The binder covers a patch of the target where a helix exposes leucine and isoleucine side chains around a glycine, bordered by a strand, loops and a second helical segment that carry charged and polar groups. The target is a polymerase beta nucleotidyltransferase domain-containing protein from the Microgenomates group.

Target sequence: MNINIDTKKLQDICETYDISYLGLFGSYAIGQEREDSDVDLLVDFNNTKSLLEKGRVLIELQNLFNREVDLVSRKNIKPSLKPFINNQLITLYGEK

Starting design, a 63-residue minibinder: PNPELDFLERYLPFLEKQVERGEHKEVKKALDSKEMKEMFEKYKKSPRGKRIARRARELRKQL

In silico complex, binder last:
């Protein structure tokens, strides 16, 4: 994994926003990222969050990764992509 | 540097992606929120604010 991030700050974000799971997938997870690749993150929360709250999480994560982030809720993954994403997930926080 | 405009410029593309993912009701609720309306009004005369407002208007047409 070619991403170096502040794990303490990651933990603080996840605790602040009640994230139950955060996982890396896509090009960064399989080592095929390009200079302009988004960091693809799968997120679950312990409770319902407004889109405003999720947007704040996105921006916090973009600042942490210093890159564009695509933040995807597990429920919004297209069914056809689920097997591919599940096979490549790298856990950053919480349990699968 | 303007933190609120920086936020809005990143938040609008995020909302657009949620529409693509079927979250139309939640995106409408987000755009209609007091917080969002106040930010649009605050920056309605600035060039960045006008671009953000135009983007939001186009997004609302999809809802």
């Amino acid at each position: 994994m070619n991403i170096n991030i502040d794990t303490k700050k990651l933990q603080d974000i996840c605790e602040t926003y009640d994230i139950s799971y955060l996982g890396l997938f896509g090009s960064y997870a399989i080592g095929q990222e390009r200079e302009d690749s988004d960091v693809d993150l799968l997120v679950d929360f312990n409770n319902t969050k407004s889109l405003l709250e999720k947007g704040r999480v996105l921006i916090e994560l973009q600042n942490l990764f210093n890159r564009e982030v695509d933040l995807v809720s597990r429920k919004n993954i297209k069914p056809s992509l689920k097997p591919f994403i599940n096979n490549q997930l790298i856990t950053l926080y919480g349990e699968k | 540097p303007n933190p609120e405009l920086d936020f809005l410029e990143r938040y609008l593309p995020f909302l657009e992606k949620q529409v693509e993912r079927g979250e139309h009701k939640e995106v409408k609720k987000a755009l209609d929120s007091k917080e969002m309306k106040e930010m649009f009004e605050k920056y309605k005369k600035s060039p960045r604010g006008k671009r953000i407002a135009r983007r939001a208007r186009e997004l609302r047409k999809q809802l």

All structures and binding changes here come from a model that predicts and scores the interface, not from experiments.

The binder's first helix lays F7, Y11 and F14 along the target helix, while K17, R21 and the loop residue E23 reach the polar border. Its second and third helices meet target L51 and L52, respectively. Each trial edits the parent sequence, meaning the best design so far, and is compared with it.

Trial 1. What does F14L, in the binder's first helix, do?

Prediction: F14L is strongly disfavored by the calculation. The parent's ring lies against target L51, K54, G55 and L58, and with leucine the binder cannot be placed reliably. Glycine leaves a hollow on a helix surface, which a broad ring probably covers better than a branched side chain.

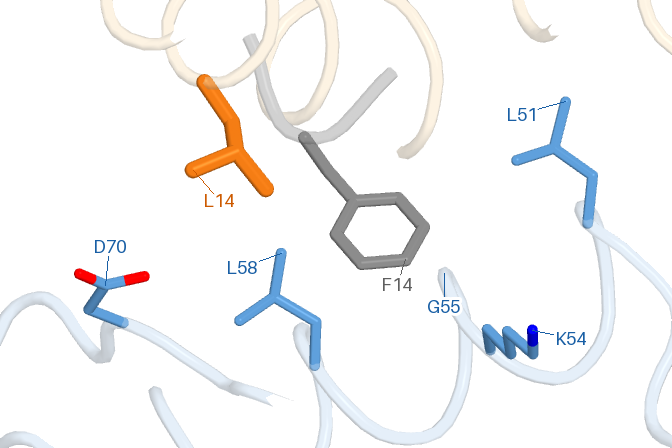
F14L beside target L51, K54, G55 and L58, with the old side chain gray, the new one orange and target residues blue. Throughout, dashed lines are the polar contacts of just the one model drawn; a bond that most other predictions lack is treated as absent in the text.

Trial 2. How does A30T fare in the second helix?

Prediction: By the score, A30T is far inferior. Alanine only grazes target L51, whereas threonine rests against it, and binder Y11 gains a hydrogen bond to the L51 backbone. These added contacts do not explain the loss.

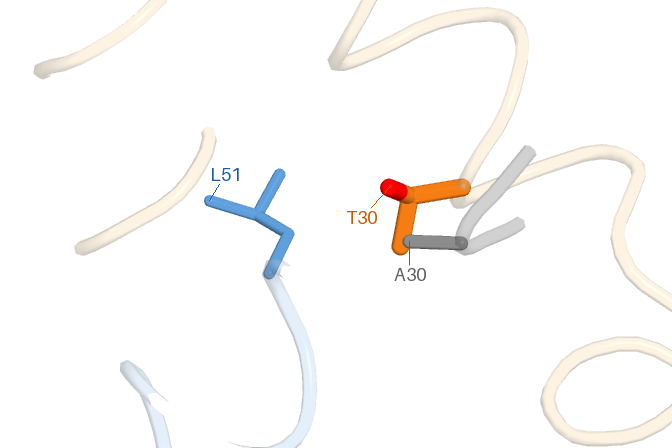
A30T next to target L51.

Trial 3. What if the same position takes a charge, with A30K?

Prediction: The calculation heavily disfavors A30K. Alanine's light touch on target L51 gives way to a complex with no dependable arrangement. A long, charged side chain may be hard to accommodate beside that leucine.

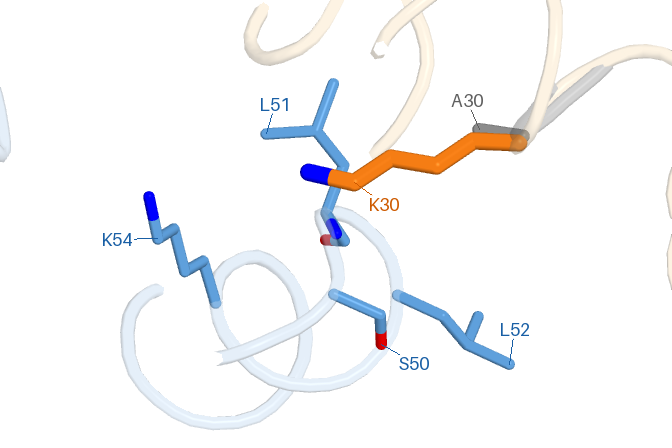
A30K laid onto the parent's pose, near target S50, L51, L52 and K54.

Trial 4. What follows from combining F7M and K17R in the first helix with E35R in the third?

Prediction: This combination is far inferior by the score. In the parent, F7 contacts target L52, R56 and I59, K17 pairs with target D38 and D70, and E35 leans on target L52. The variant's placement is uncertain, and this trial cannot assign blame to any one edit.

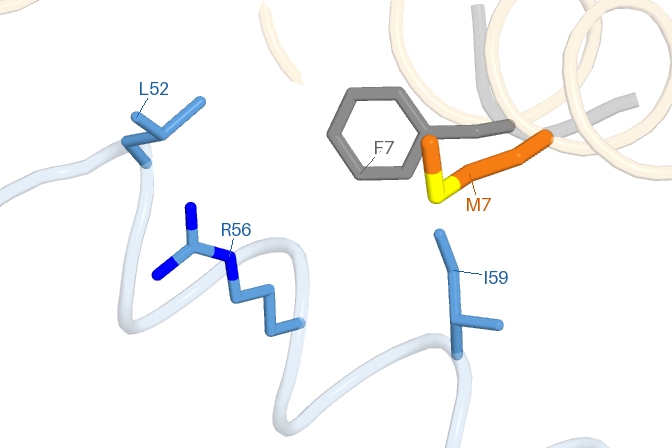
F7M with target L52, R56 and I59.

Trial 5. How does the single edit F7L compare?

Prediction: F7L is sharply disfavored by the calculation. Without the ring that spans target L52, R56 and I59, the model finds no convincing way to seat the binder. Leucine is also hydrophobic, so size or flatness seems to matter here.

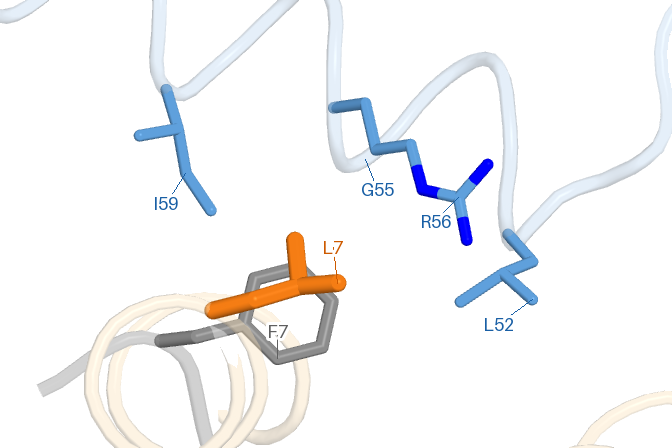
F7L among target L52, G55, R56 and I59.

Trial 6. What is the effect of E26Y in the second helix?

Prediction: E26Y proves greatly inferior by the score. Glutamate lies against target L51, while the tyrosine variant has no trustworthy contacts to read. The ring may be too bulky for a spot where several binder side chains converge.

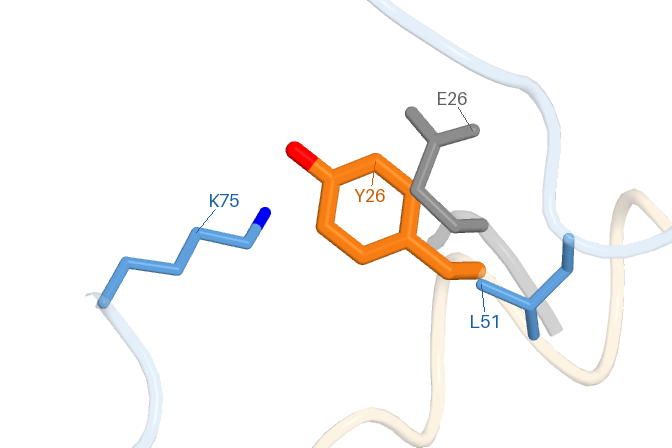
E26Y near target L51 and K75.

Trial 7. What happens with K17R alone?

Prediction: The calculation disfavors K17R. Lysine forms salt bridges with target D38 and D70, but arginine keeps only the one to D70. Binder Y11 also gains a hydrogen bond to the backbone of target L51. Since the charge is unchanged, lysine's compact tip may simply fit better near the aspartates.

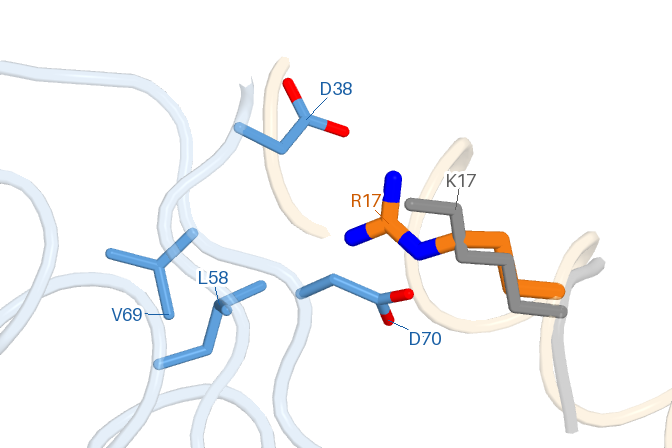
K17R with target D38, L58, V69 and D70.

Trial 8. How do R10H and F14E in the first helix fare together with V27Y in the second?

Prediction: The set is far inferior by the score. The parent's R10 touches target I59 and hydrogen-bonds to N63, F14 covers the area around target G55, and V27 meets target L51. No reliable complex emerges for the variant. Putting glutamate on a hydrophobic patch is a plausible cost, though the edits are not separated.

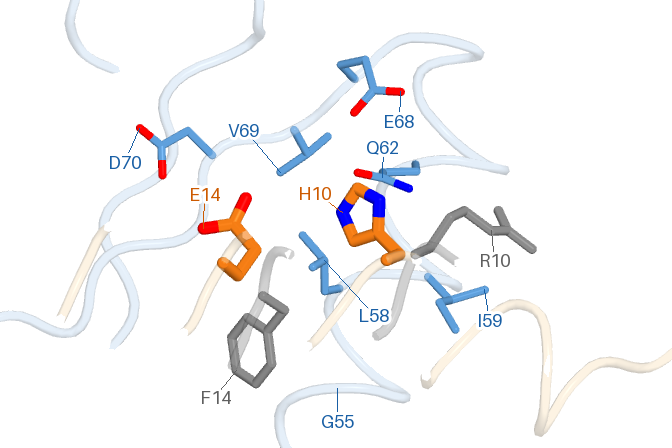
F14E and R10H with target G55, L58, I59, Q62 and E68.

Trial 9. What does R21K change in the first helix?

Prediction: R21K is disfavored by the calculation. Arginine forms a salt bridge with target D70, hydrogen-bonds to the L71 backbone and rests on N76, whereas lysine scarcely reaches D70. Binder K17 also loses target D38 and binder E26 loses target L51, although Y11 gains a bond to the L51 backbone. Arginine's longer reach and forked tip probably anchor this edge.

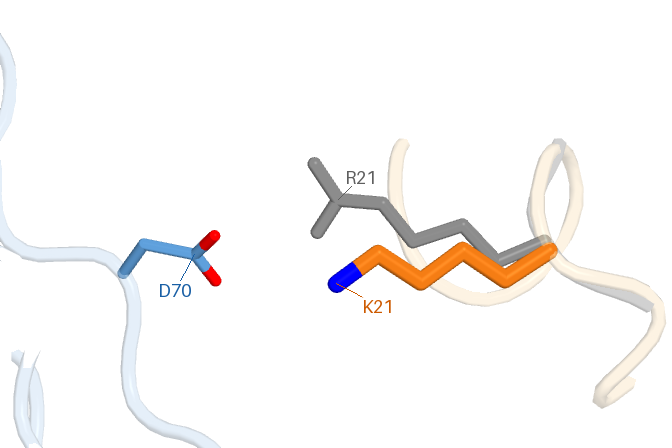
R21K near target D70, with the old binder laid onto the new pose.

Trial 10. What comes of a small polar residue at position 14, with F14T?

Prediction: By the score, F14T is inferior by a wide margin. The ring's packing against target L51, K54, G55 and L58 is replaced by an uncertain pose. As with leucine, the likely problem is too little surface to cover the hollow.

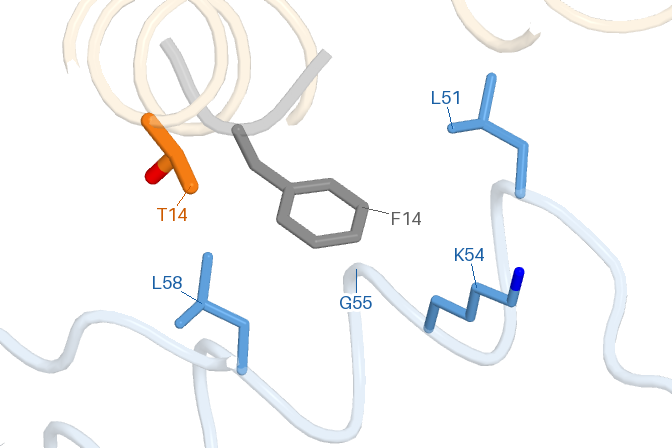
F14T facing target L51, K54, G55 and L58.

Trial 11. How does the charge reversal R10E fare in the first helix?

Prediction: R10E is favored by the calculation and enters the parent sequence. Glutamate keeps the contact with target I59 and hydrogen-bonds to Q62 in place of N63. It also sits near the like-charged target E68, so the new bond may outweigh some repulsion.

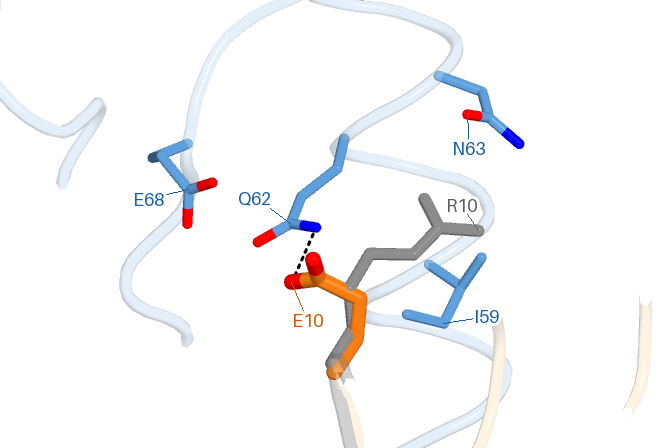
R10E with target I59, Q62, N63 and E68.

Trial 12. What happens when the reversion E10R is combined with Y11F and A30T?

Prediction: The trio is superior by the score, and all three edits are carried forward. R10 returns its hydrogen bond to target N63, and T30 rests on target L51. F11 still covers target L51, L52 and G55, but lacks the hydroxyl that bonded to the L52 backbone.

This design differs from that of trial 2 only by Y11F, so removing the hydroxyl helps greatly when T30 is present. Perhaps a purely nonpolar ring shares the space around L51 with threonine more easily. Whether T30 itself helps remains untested.

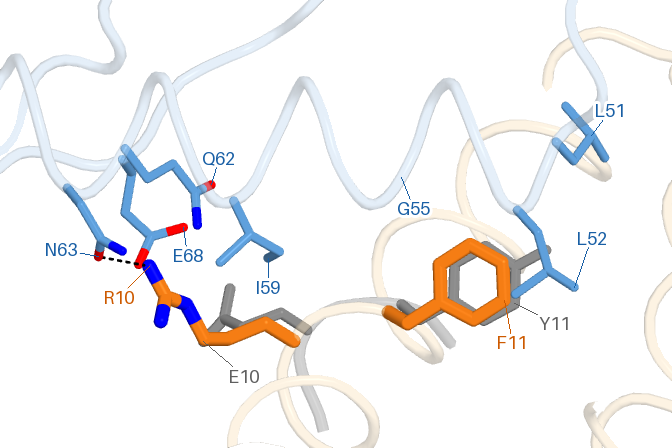
Y11F and E10R with target L51, L52, G55, I59, Q62 and N63.

Trial 13. What does R10E do with F11 and T30 in place?

Prediction: The calculation favors R10E again, and it joins F11 and T30 in the parent sequence. The hydrogen bond moves from target N63 to Q62, the I59 contact persists, and E68 is again close. A gain in both backgrounds suggests that glutamate suits this site better than arginine.

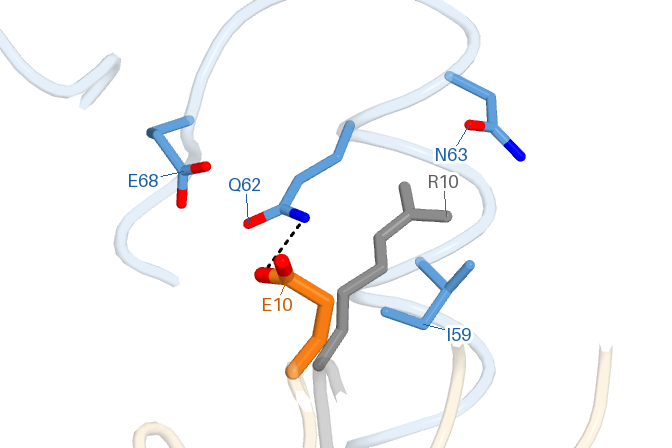
R10E beside target I59, Q62, N63 and E68.

Trial 14. How do F11L, R21K and T30L perform together?

Prediction: Together they are far inferior by the score. L11 keeps target L52 but loses L51 and G55, K21 gives up the salt bridge to target D70 and the contact with N76, and L30 touches target L51 and L52. Binder F14 loses target K54, Q18 loses target L51, and E10 is no longer near target E68. R21K was already costly alone, but each edit's share here is unknown.

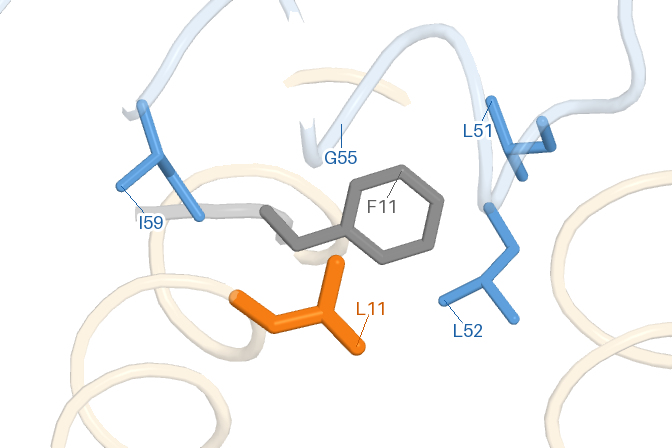
F11L with target L51, L52, G55 and I59.

Trial 15. What results from Q18L in the first helix?

Prediction: Q18L is strongly disfavored by the calculation. Both side chains contact target L51, but binder E10 loses its bond to target Q62 and its proximity to E68, F14 loses target K54, and M39 now meets target L52. The branched leucine may shift how the whole binder sits.

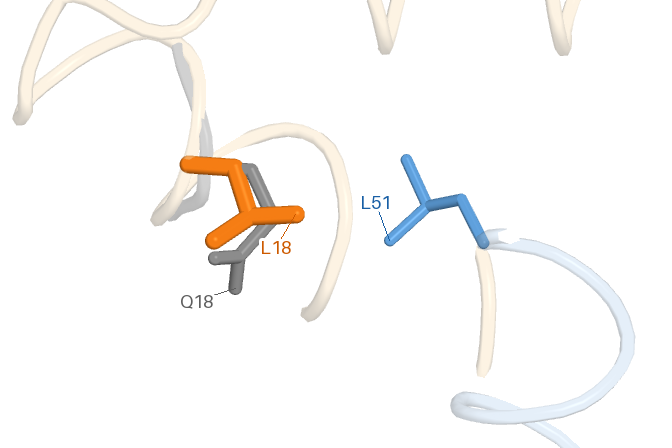
Q18L next to target L51, with the old binder laid onto the new pose.

Trial 16. How does E35V fare in the third helix?

Prediction: E35V is about level with the parent sequence by the score and is not kept. Valine lies against target L52 just as glutamate does, suggesting that this contact does not depend on charge.

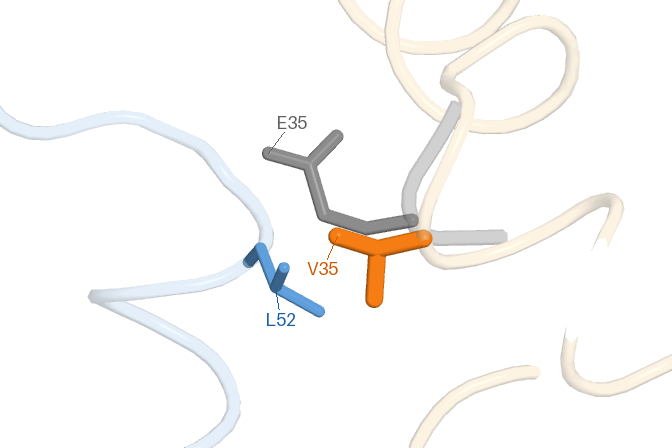
E35V beside target L52.

The best design overall comes from trial 13 and carries R10E, Y11F and A30T. It is far superior to the starting design by the score, and its interface is predicted with confidence.

Final sequence: PNPELDFLEEFLPFLEKQVERGEHKEVKKTLDSKEMKEMFEKYKKSPRGKRIARRARELRKQL

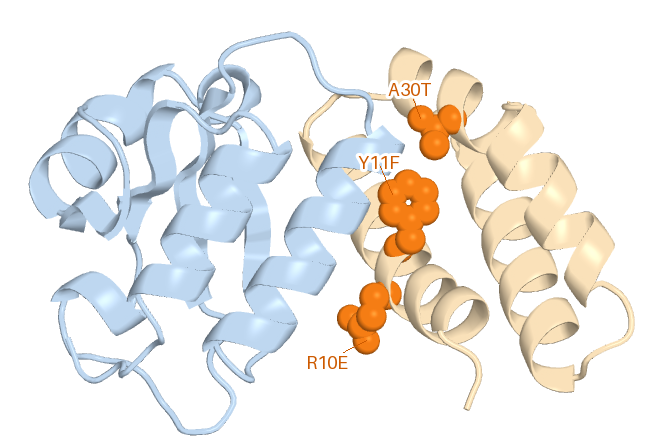
The final complex, with the target pale blue, the binder pale orange and the side chains that differ from the start as orange spheres.

Against this target, the predictions favor aromatic rings at binder positions 7, 11 and 14, covering target G55 and the surrounding L51, L52, L58 and I59. Phenylalanine is the best residue tried at each, although its advantage at 11 is shown only alongside T30. Binder L15, Q18, E26, V27 and T30 complete the enclosure of target L51, while position 35 accepts glutamate or valine against L52.

At the polar border, they favor glutamate at 10 for target Q62, lysine at 17 for D38 and arginine at 21 for D70. Binder E23, never edited, pairs with target K75 and N76. The predictions argue against replacing the rings with smaller side chains, exchanging lysine and arginine at 17 or 21, and placing leucine at 18, tyrosine at 26 or lysine at 30 beside target L51.